User: The target is the head-tail connector protein known as the head-to-tail stopper, from Alphaproteobacteria.

Target sequence: MSAFAAAVDLLFADPNIGRDAVHTPDGGTPVPVRIIVRRADEVTGFGEARLWSETTRIDLRVAEVANPRPGDRIDIGGDAFLIQGEPIRDRERLVWTVDLRPA

Starting nanobody, numbered sequentially along the chain: AVQLQASGGGFVQPGGSLRLSCAASGFTYRNYSTNWFRQAPGKEREFVSEIISSNGRTYYADSVKGRFTISRDNSKNTVYLQMNSLRAEDTATYYCAKLVYDHEDFQLQLYWGQGTQVTVSS

This is the structural model for those sequences.
């Protein structure tokens, strides 16, 4: 594992930065994942569950989800979302950024 | 312009101490964490330490745990690495880096600073 991957993994594991979710590929089996929710983080300190707007952006680790696709399902805290648009990968090929809309 | 500057390196005897500084300027991005990495000649880059920006939680590679301490001074926008009980195997170029949200690419990005040389020798 690269030194960059180690830093990214620790960031996602942090209780305040990351959170648990479930990724379900279209037609596939649900898989637990660790995500970062960026829009929630920008809006408020806590009570932030109300941040689930029509558009939510999250980060996924490539090591957990090699090829996320539009239409894949993400479940976060009992709320269901679908990946919309093409996922974007960082320069180091360690993190996917995806937009979500309510399912 | 975004700048990261690592400094504080030098020559030290085994058992000695050094404190490295990572000064950041020009960042308008949301900072998730600040990291220290090191690379000795002919070797792969190695994770050393990370401090999470939102809560100050710290992480260390096993090889430095108990000897190195990462800390920050938010008033100076500076992160430090206190290196105690230095050993010859700690000899390397040390780099600081930040994991940030880059608004231009709308992605999590890693930014590197220039390195500072630490040499541990009798």
């Amino acid at each position: 594992m690269s030194a960059f991957a180690a830093a990214v993994d620790l960031l996602f594991a942090d209780p305040n930065i990351g959170r648990d979710a479930v990724h379900t590929p279209d037609g596939g089996t649900p898989v637990p994942v660790r995500i970062i929710v960026r829009r929630a983080d920008e809006v408020t300190g806590f009570g932030e569950a109300r941040l689930w707007s029509e558009t939510t952006r999250i980060d996924l680790r490539v090591a957990e989800v090699a090829n996320p696709r539009p239409g894949d399902r993400i479940d976060i805290g009992g709320d269901a979302f679908l990946i919309q648009g093409e996922p974007i990968r960082d320069r180091e090929r360690l993190v996917w950024t995806v937009d979500l809309r309510p399912a | 312009a975004v700048q990261l500057q690592a400094s504080g390196g030098g020559f030290v005897q085994p058992g000695g101490s050094l404190r490295l500084s990572c000064a950041a300027s020009g960042f308008t991005y949301r900072n998730y964490s600040t990291n220290w990495f090191r690379q000795a000649p002919g070797k792969e880059r190695e994770f050393v330490s990370e401090i999470i920006s939102s809560n100050g939680r710290t992480y260390y590679a096993d090889s430095v745990k108990g000897r190195f301490t990462i800390s920050r001074d938010n008033s100076k926008n500076t992160v430090y690495l206190q290196m105690n009980s230095l050993r010859a195997e700690d000899t390397a170029t040390y780099y600081c880096a930040k994991l940030v949200y880059d608004h231009e690419d709308f992605q999590l990005q890693l930014y590197w600073g220039q390195g500072t040389q630490v040499t541990v020798s009798s």

Every change in binding here, like every structure, is a prediction and not a measurement.

The binder's Ser33, in CDR1, only grazes the target's Leu11. What does Ser33Arg do?

Reply: Computed binding goes down, and the starting design remains the incumbent. No reliable pose emerges, but a long, charged side chain probably fits poorly beside the target's nonpolar Leu11.

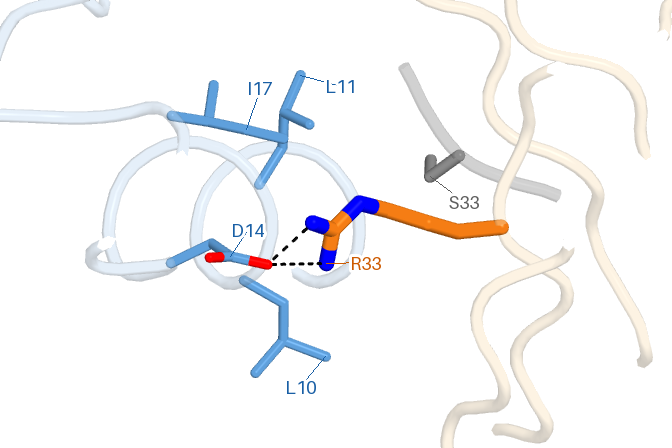
Ser33Arg is shown with the old side chain in gray, the new one in orange, and the target's Leu10, Leu11, Asp14 and Ile17 in blue. In every panel, a dashed line is a polar contact in that particular model; the text follows the consensus of the predictions, so the two can differ.

User: Arg30 in CDR1 lies against the target's Asp41 and forms a salt bridge with it. What about Arg30His?

Reply: Computed binding stays about level, so the incumbent stands. The histidine makes no lasting contact with the target, which suggests that the salt bridge contributes little.

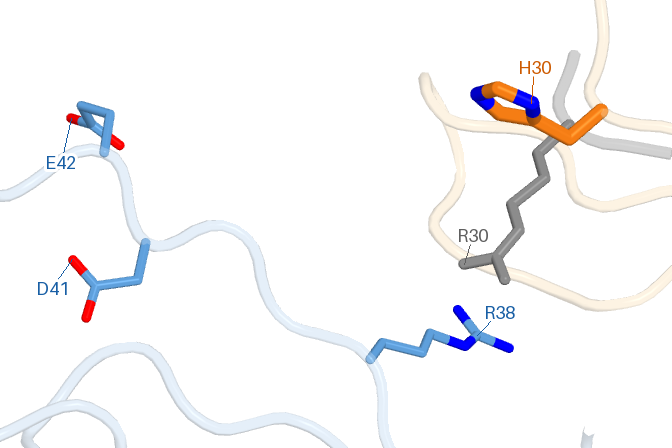
Arg30His is shown with the target's Arg38, Asp41 and Glu42.

User: Leu99 in CDR3 rests on the target's Ala7, Val8 and Leu11. How does Leu99Asp fare?

Reply: Computed binding goes down sharply, and leucine stays. This design cannot be placed with confidence. The likely cost is burying a carboxylate against a nonpolar helix face, where nothing compensates for the water it sheds.

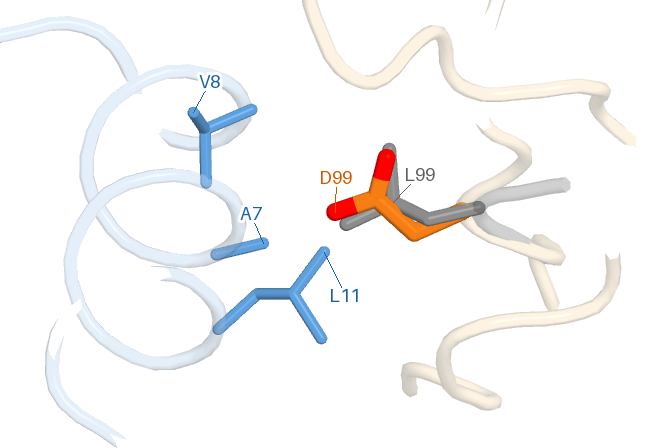
Leu99Asp is laid onto the earlier design's pose beside the target's Ala7, Val8 and Leu11.

User: And Ile52Val, where the CDR2 isoleucine touches the target's Leu11 and Asp14?

Reply: That brings computed binding down, leaving the incumbent in place. There is no dependable pose to inspect, but valine is one carbon smaller and may leave a gap against the target.

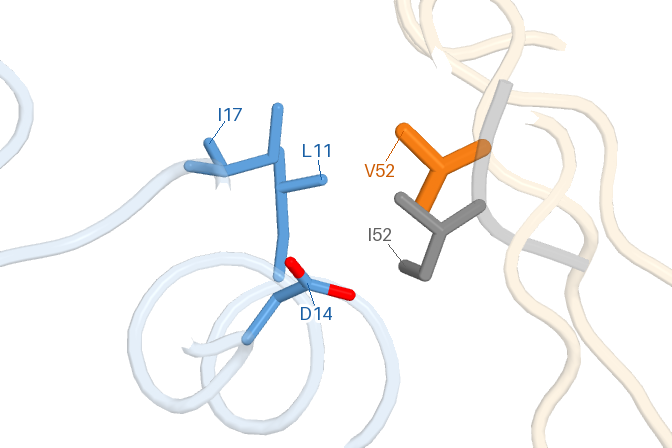
Ile52Val appears with the target's Leu11, Asp14 and Ile17.

User: Back at the binder's Ser33, with its glancing contact on the target's Leu11, what does Ser33Leu do?

Reply: Computed binding is essentially unchanged, so serine stays. The leucine meets the target's Ala7 and Leu11, and the pose shifts. The binder's Asn35 now touches target Ala7, while its Arg57 and Tyr59 hydrogen-bond to target Asn16 and Asp14, respectively. However, the binder's Tyr32 and Leu108 leave target Leu11, and its Leu99 leaves target Ala7. Gains and losses seem to cancel.

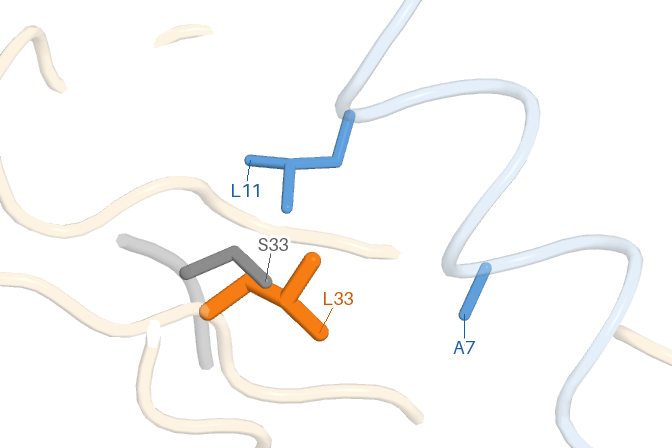
Ser33Leu is drawn beside the target's Ala7 and Leu11.

User: What happens with Ile52Trp, at the CDR2 position against the target's Leu11 and Asp14?

Reply: Computed binding goes down, and isoleucine is retained. The pose is uncertain, though the indole ring may simply be too bulky. Taken with valine, this suggests a space with a narrow tolerance for size.

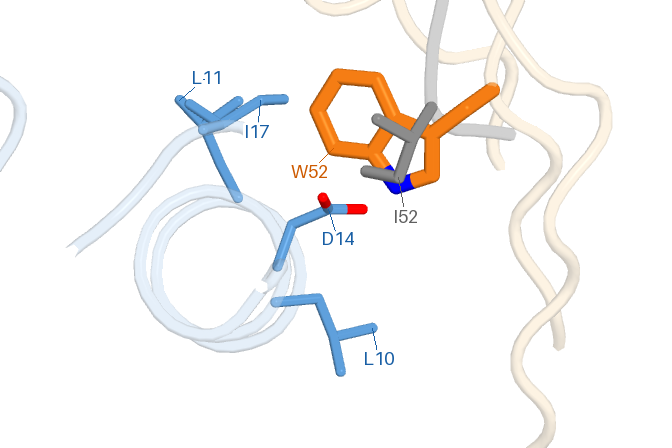
Ile52Trp is shown with the target's Leu10, Leu11, Asp14 and Ile17.

User: Tyr59 in CDR2 leans on the target's Leu10. How does Tyr59Leu compare?

Reply: The incumbent holds, because computed binding goes down. No trustworthy pose is available, but nonpolar character alone appears insufficient here. The flat ring or its hydroxyl may matter.

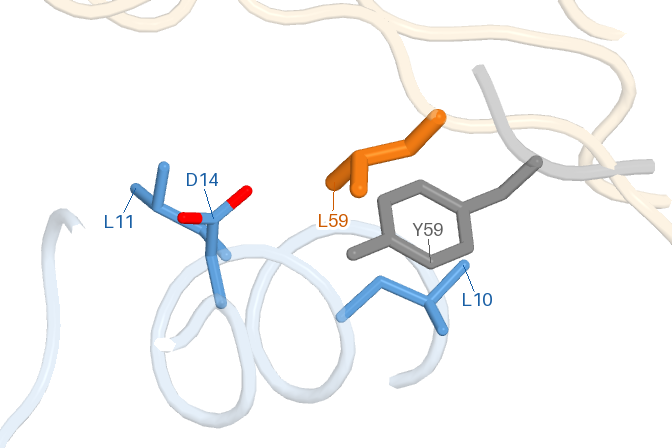
Tyr59Leu appears beside the target's Leu10, Leu11 and Asp14.

User: What about Tyr59Lys, replacing the same ring on the target's Leu10?

Reply: Computed binding goes down here too, so tyrosine stays. Lysine could in principle pair with the target's nearby Asp14, but there is no settled pose to support that. Both replacements remove the aromatic ring and hydroxyl, a plausible shared cause.

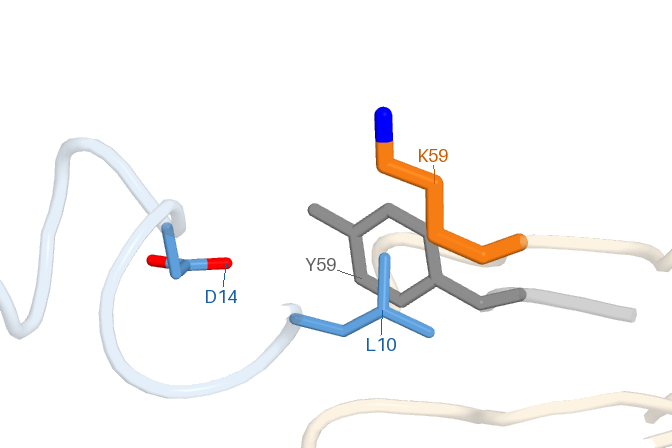
Tyr59Lys is drawn with the target's Leu10 and Asp14.

User: Leu108 in CDR3 contacts the target's Leu11 and Val95. What does Leu108Tyr give?

Reply: Computed binding goes down, and the substitution is set aside. The design has no clear placement. Leucine spans a helix residue and a strand residue of the target, and a larger ring with a polar tip probably fits that space less well.

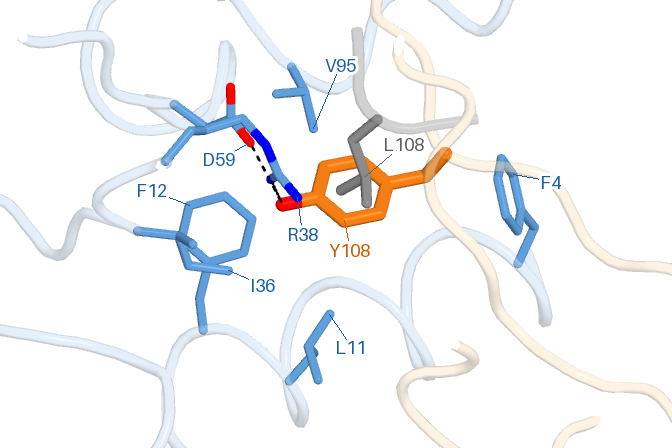
Leu108Tyr is shown among the target's Phe4, Leu11, Phe12, Ile36, Arg38, Asp59 and Val95.

User: Asn55 in CDR2 hydrogen-bonds to the target's Asp14 and Asn16. What follows from Asn55Gly?

Reply: Computed binding goes up, and this design becomes the incumbent. Glycine only brushes target Asn16, but the binder's Ser54 gains a backbone hydrogen bond to that residue, and its Tyr59 gains a hydrogen bond to target Asp14. Glycine's backbone freedom may let the loop settle so that neighbors take over the polar contacts.

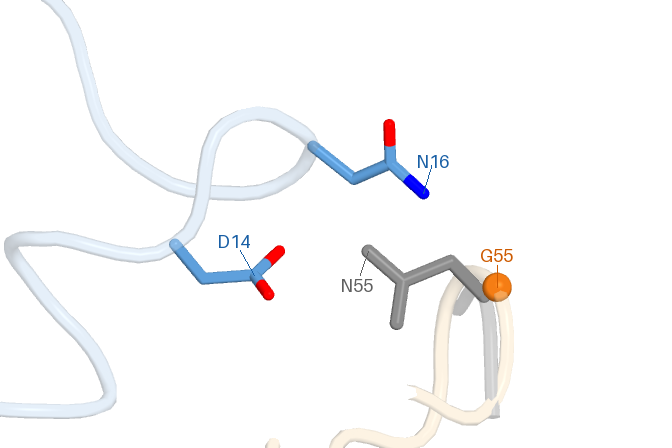
Asn55Gly appears with the target's Asp14 and Asn16.

User: In that incumbent, CDR2's Arg57 forms a salt bridge with the target's Asp14 and rests on its Pro15. What about Arg57Lys?

Reply: With lysine, computed binding goes down, so arginine stays. The new side chain hardly reaches target Asp14 and keeps neither the salt bridge nor the proline contact. Positive charge alone seems insufficient without arginine's reach and broad guanidinium group.

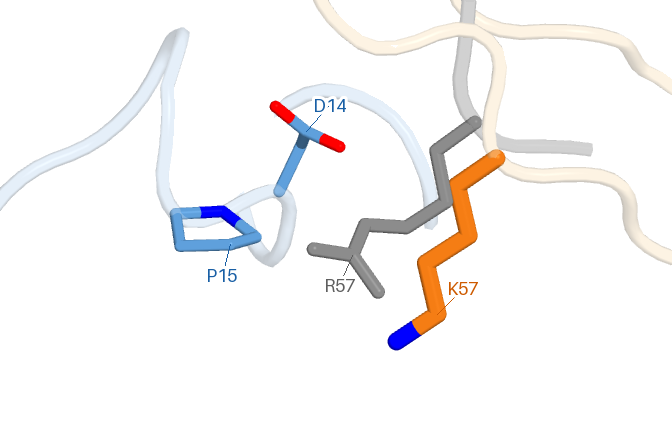
Arg57Lys is drawn beside the target's Asp14 and Pro15.

User: The binder's Ile52 now touches the target's Leu11, Asp14 and Ile17. How does Ile52Leu do?

Reply: Computed binding goes down, and the incumbent is unchanged. Of those three contacts, leucine keeps only Asp14. The binder's Phe47 also loses target Ala7, and the new hydrogen bonds from its Ser54 and Tyr59 disappear. Leucine and isoleucine are the same size, so shape probably matters here as well.

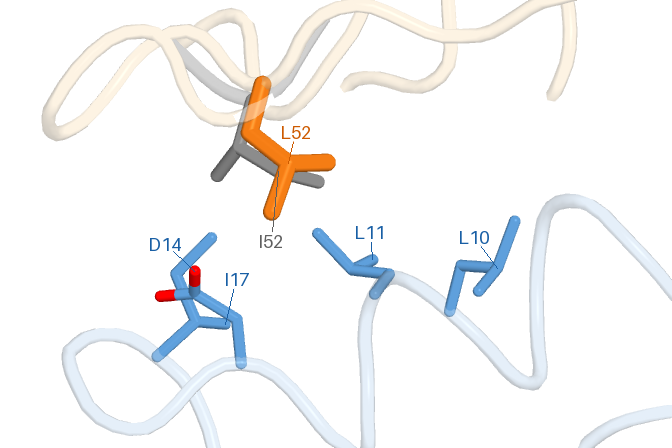
Ile52Leu is shown with the target's Leu10, Leu11, Asp14 and Ile17.

User: And Arg57Ala, at the binder's arginine that engages the target's Asp14 and Pro15?

Reply: It sends computed binding down, so arginine is kept. Alanine makes only marginal contact with target Asp14. The binder's Tyr101 gains a hydrogen bond to target Asp59, but its Phe47 leaves target Ala7 and its Ser54 loses the bond to target Asn16. As with lysine, losing the salt bridge and proline contact is the likely cost.

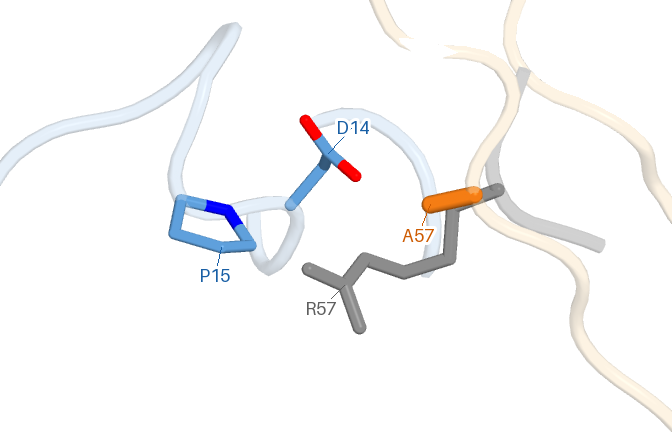
Arg57Ala appears beside the target's Asp14 and Pro15.

User: In the incumbent, Gln107 of CDR3 lies against the target's Ile88. What does Gln107Asp change?

Reply: Computed binding hardly moves, and glutamine stays. The aspartate sits against target Asp90 instead. That two acidic residues meet without an evident penalty suggests a tolerant, perhaps solvent-exposed position.

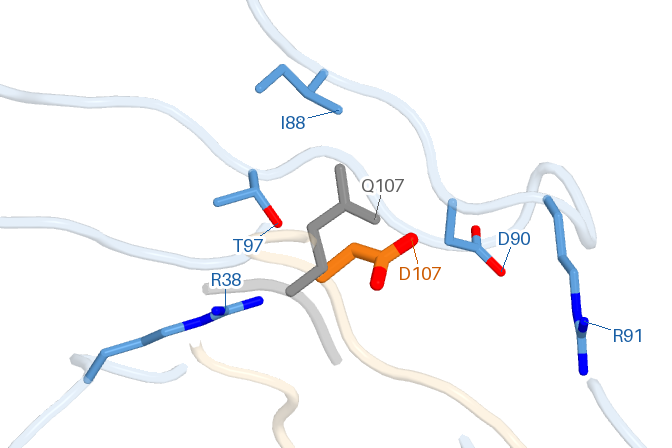
Gln107Asp is drawn with the target's Arg38, Ile88, Asp90, Arg91 and Thr97.

User: Ser54 in CDR2 has a backbone hydrogen bond to the target's Asn16. What happens with Ser54Ile?

Reply: Computed binding goes up, and Ser54Ile joins Asn55Gly in the incumbent. The isoleucine nestles against the target's Asn16 and Ile17, and the binder's framework Arg45 picks up contact with target Phe4. Added nonpolar surface against this target loop probably outweighs the hydrogen bond it replaces.

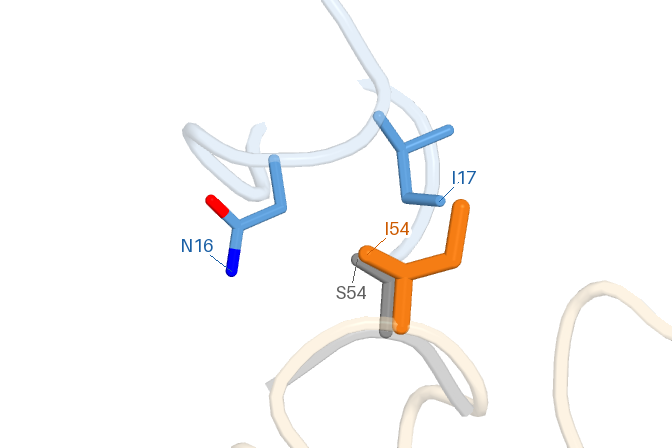
Ser54Ile is shown beside the target's Asn16 and Ile17.

User: Tyr32 in CDR1 touches the target's Leu11. How does Tyr32Gln fare?

Reply: This design takes over as the incumbent, since computed binding goes up. Glutamine still touches target Leu11. In CDR3, Tyr101 gains a hydrogen bond to target Asp59, and Leu110 gains a backbone hydrogen bond to target Arg91. The local contact does not explain the gain, though a slimmer side chain may give CDR3 room to settle.

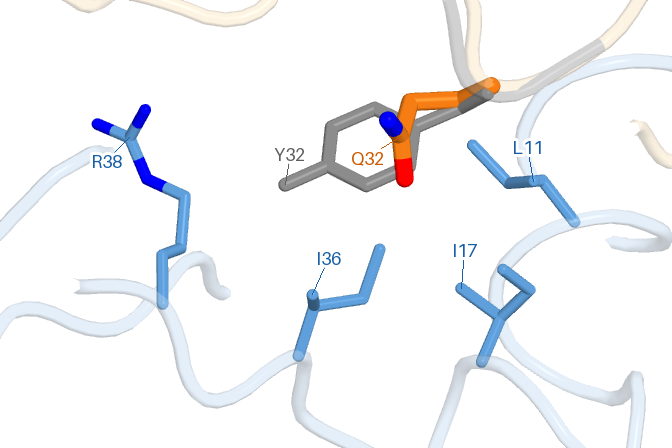
Tyr32Gln appears with the target's Leu11, Ile17, Ile36 and Arg38.

User: The binder's Leu108 still sits against the target's Leu11 and Val95. What does Leu108Asn do?

Reply: Computed binding goes down steeply, and leucine stays. No convincing pose is found. A short, polar amide probably leaves this greasy patch poorly covered. Together with tyrosine, it points to a need for a medium-sized nonpolar side chain.

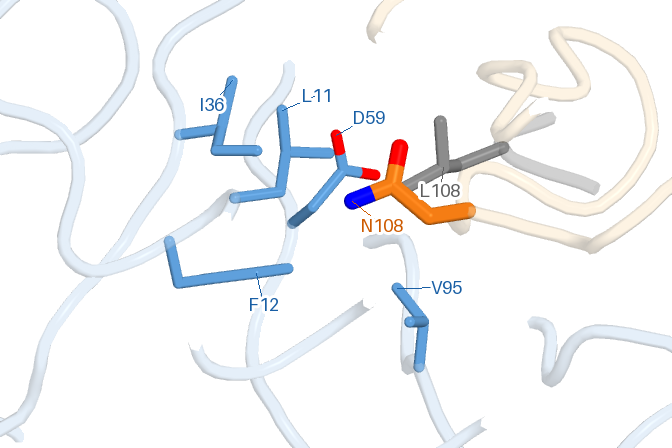
Leu108Asn is laid onto the earlier design's pose among the target's Leu11, Phe12, Ile36, Asp59 and Val95.

User: Which design is best overall?

Reply: It is Tyr32Gln + Ser54Ile + Asn55Gly. Its computed binding is far above that of the start, and its interface is predicted with confidence.

Its sequence is: AVQLQASGGGFVQPGGSLRLSCAASGFTYRNQSTNWFRQAPGKEREFVSEIISIGGRTYYADSVKGRFTISRDNSKNTVYLQMNSLRAEDTATYYCAKLVYDHEDFQLQLYWGQGTQVTVSS

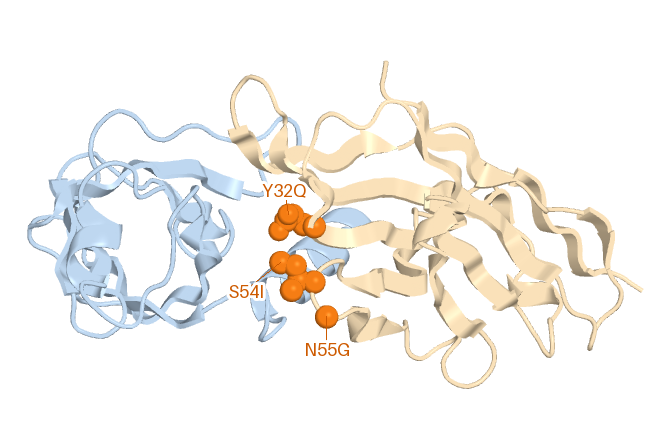
The whole final complex shows the target in pale blue and the binder in pale orange, with the side chains that differ from the start as orange spheres.

User: What does this target want from a binder?

Reply: The predictions favor closely fitted nonpolar cover for the target helix running from Ala3 to Phe12. The binder's Leu99 and Leu108 appear central, and its Ile52 is preferred over valine, leucine and tryptophan. Framework residues Phe37, Arg45, Phe47 and Trp112 also contact this helix, although no substitution tests them.

At the target loop from Asp14 to Ile17, the predictions favor a CDR2 with Arg57 for the salt bridge, Tyr59 for a hydrogen bond alongside its helix contact, nonpolar Ile54 and flexible Gly55. In CDR1, Gln32 is preferred to tyrosine, and it comes with added hydrogen bonds from CDR3 to the target's Asp59 and Arg91. Binder positions 30 and 107 each tolerate the one alternative tried.

Above all, the predictions argue against putting charged or small polar side chains in place of the binder's Leu99 and Leu108. They also disfavor arginine at binder position 33, reshaping Ile52, shortening Arg57 and removing the ring of Tyr59.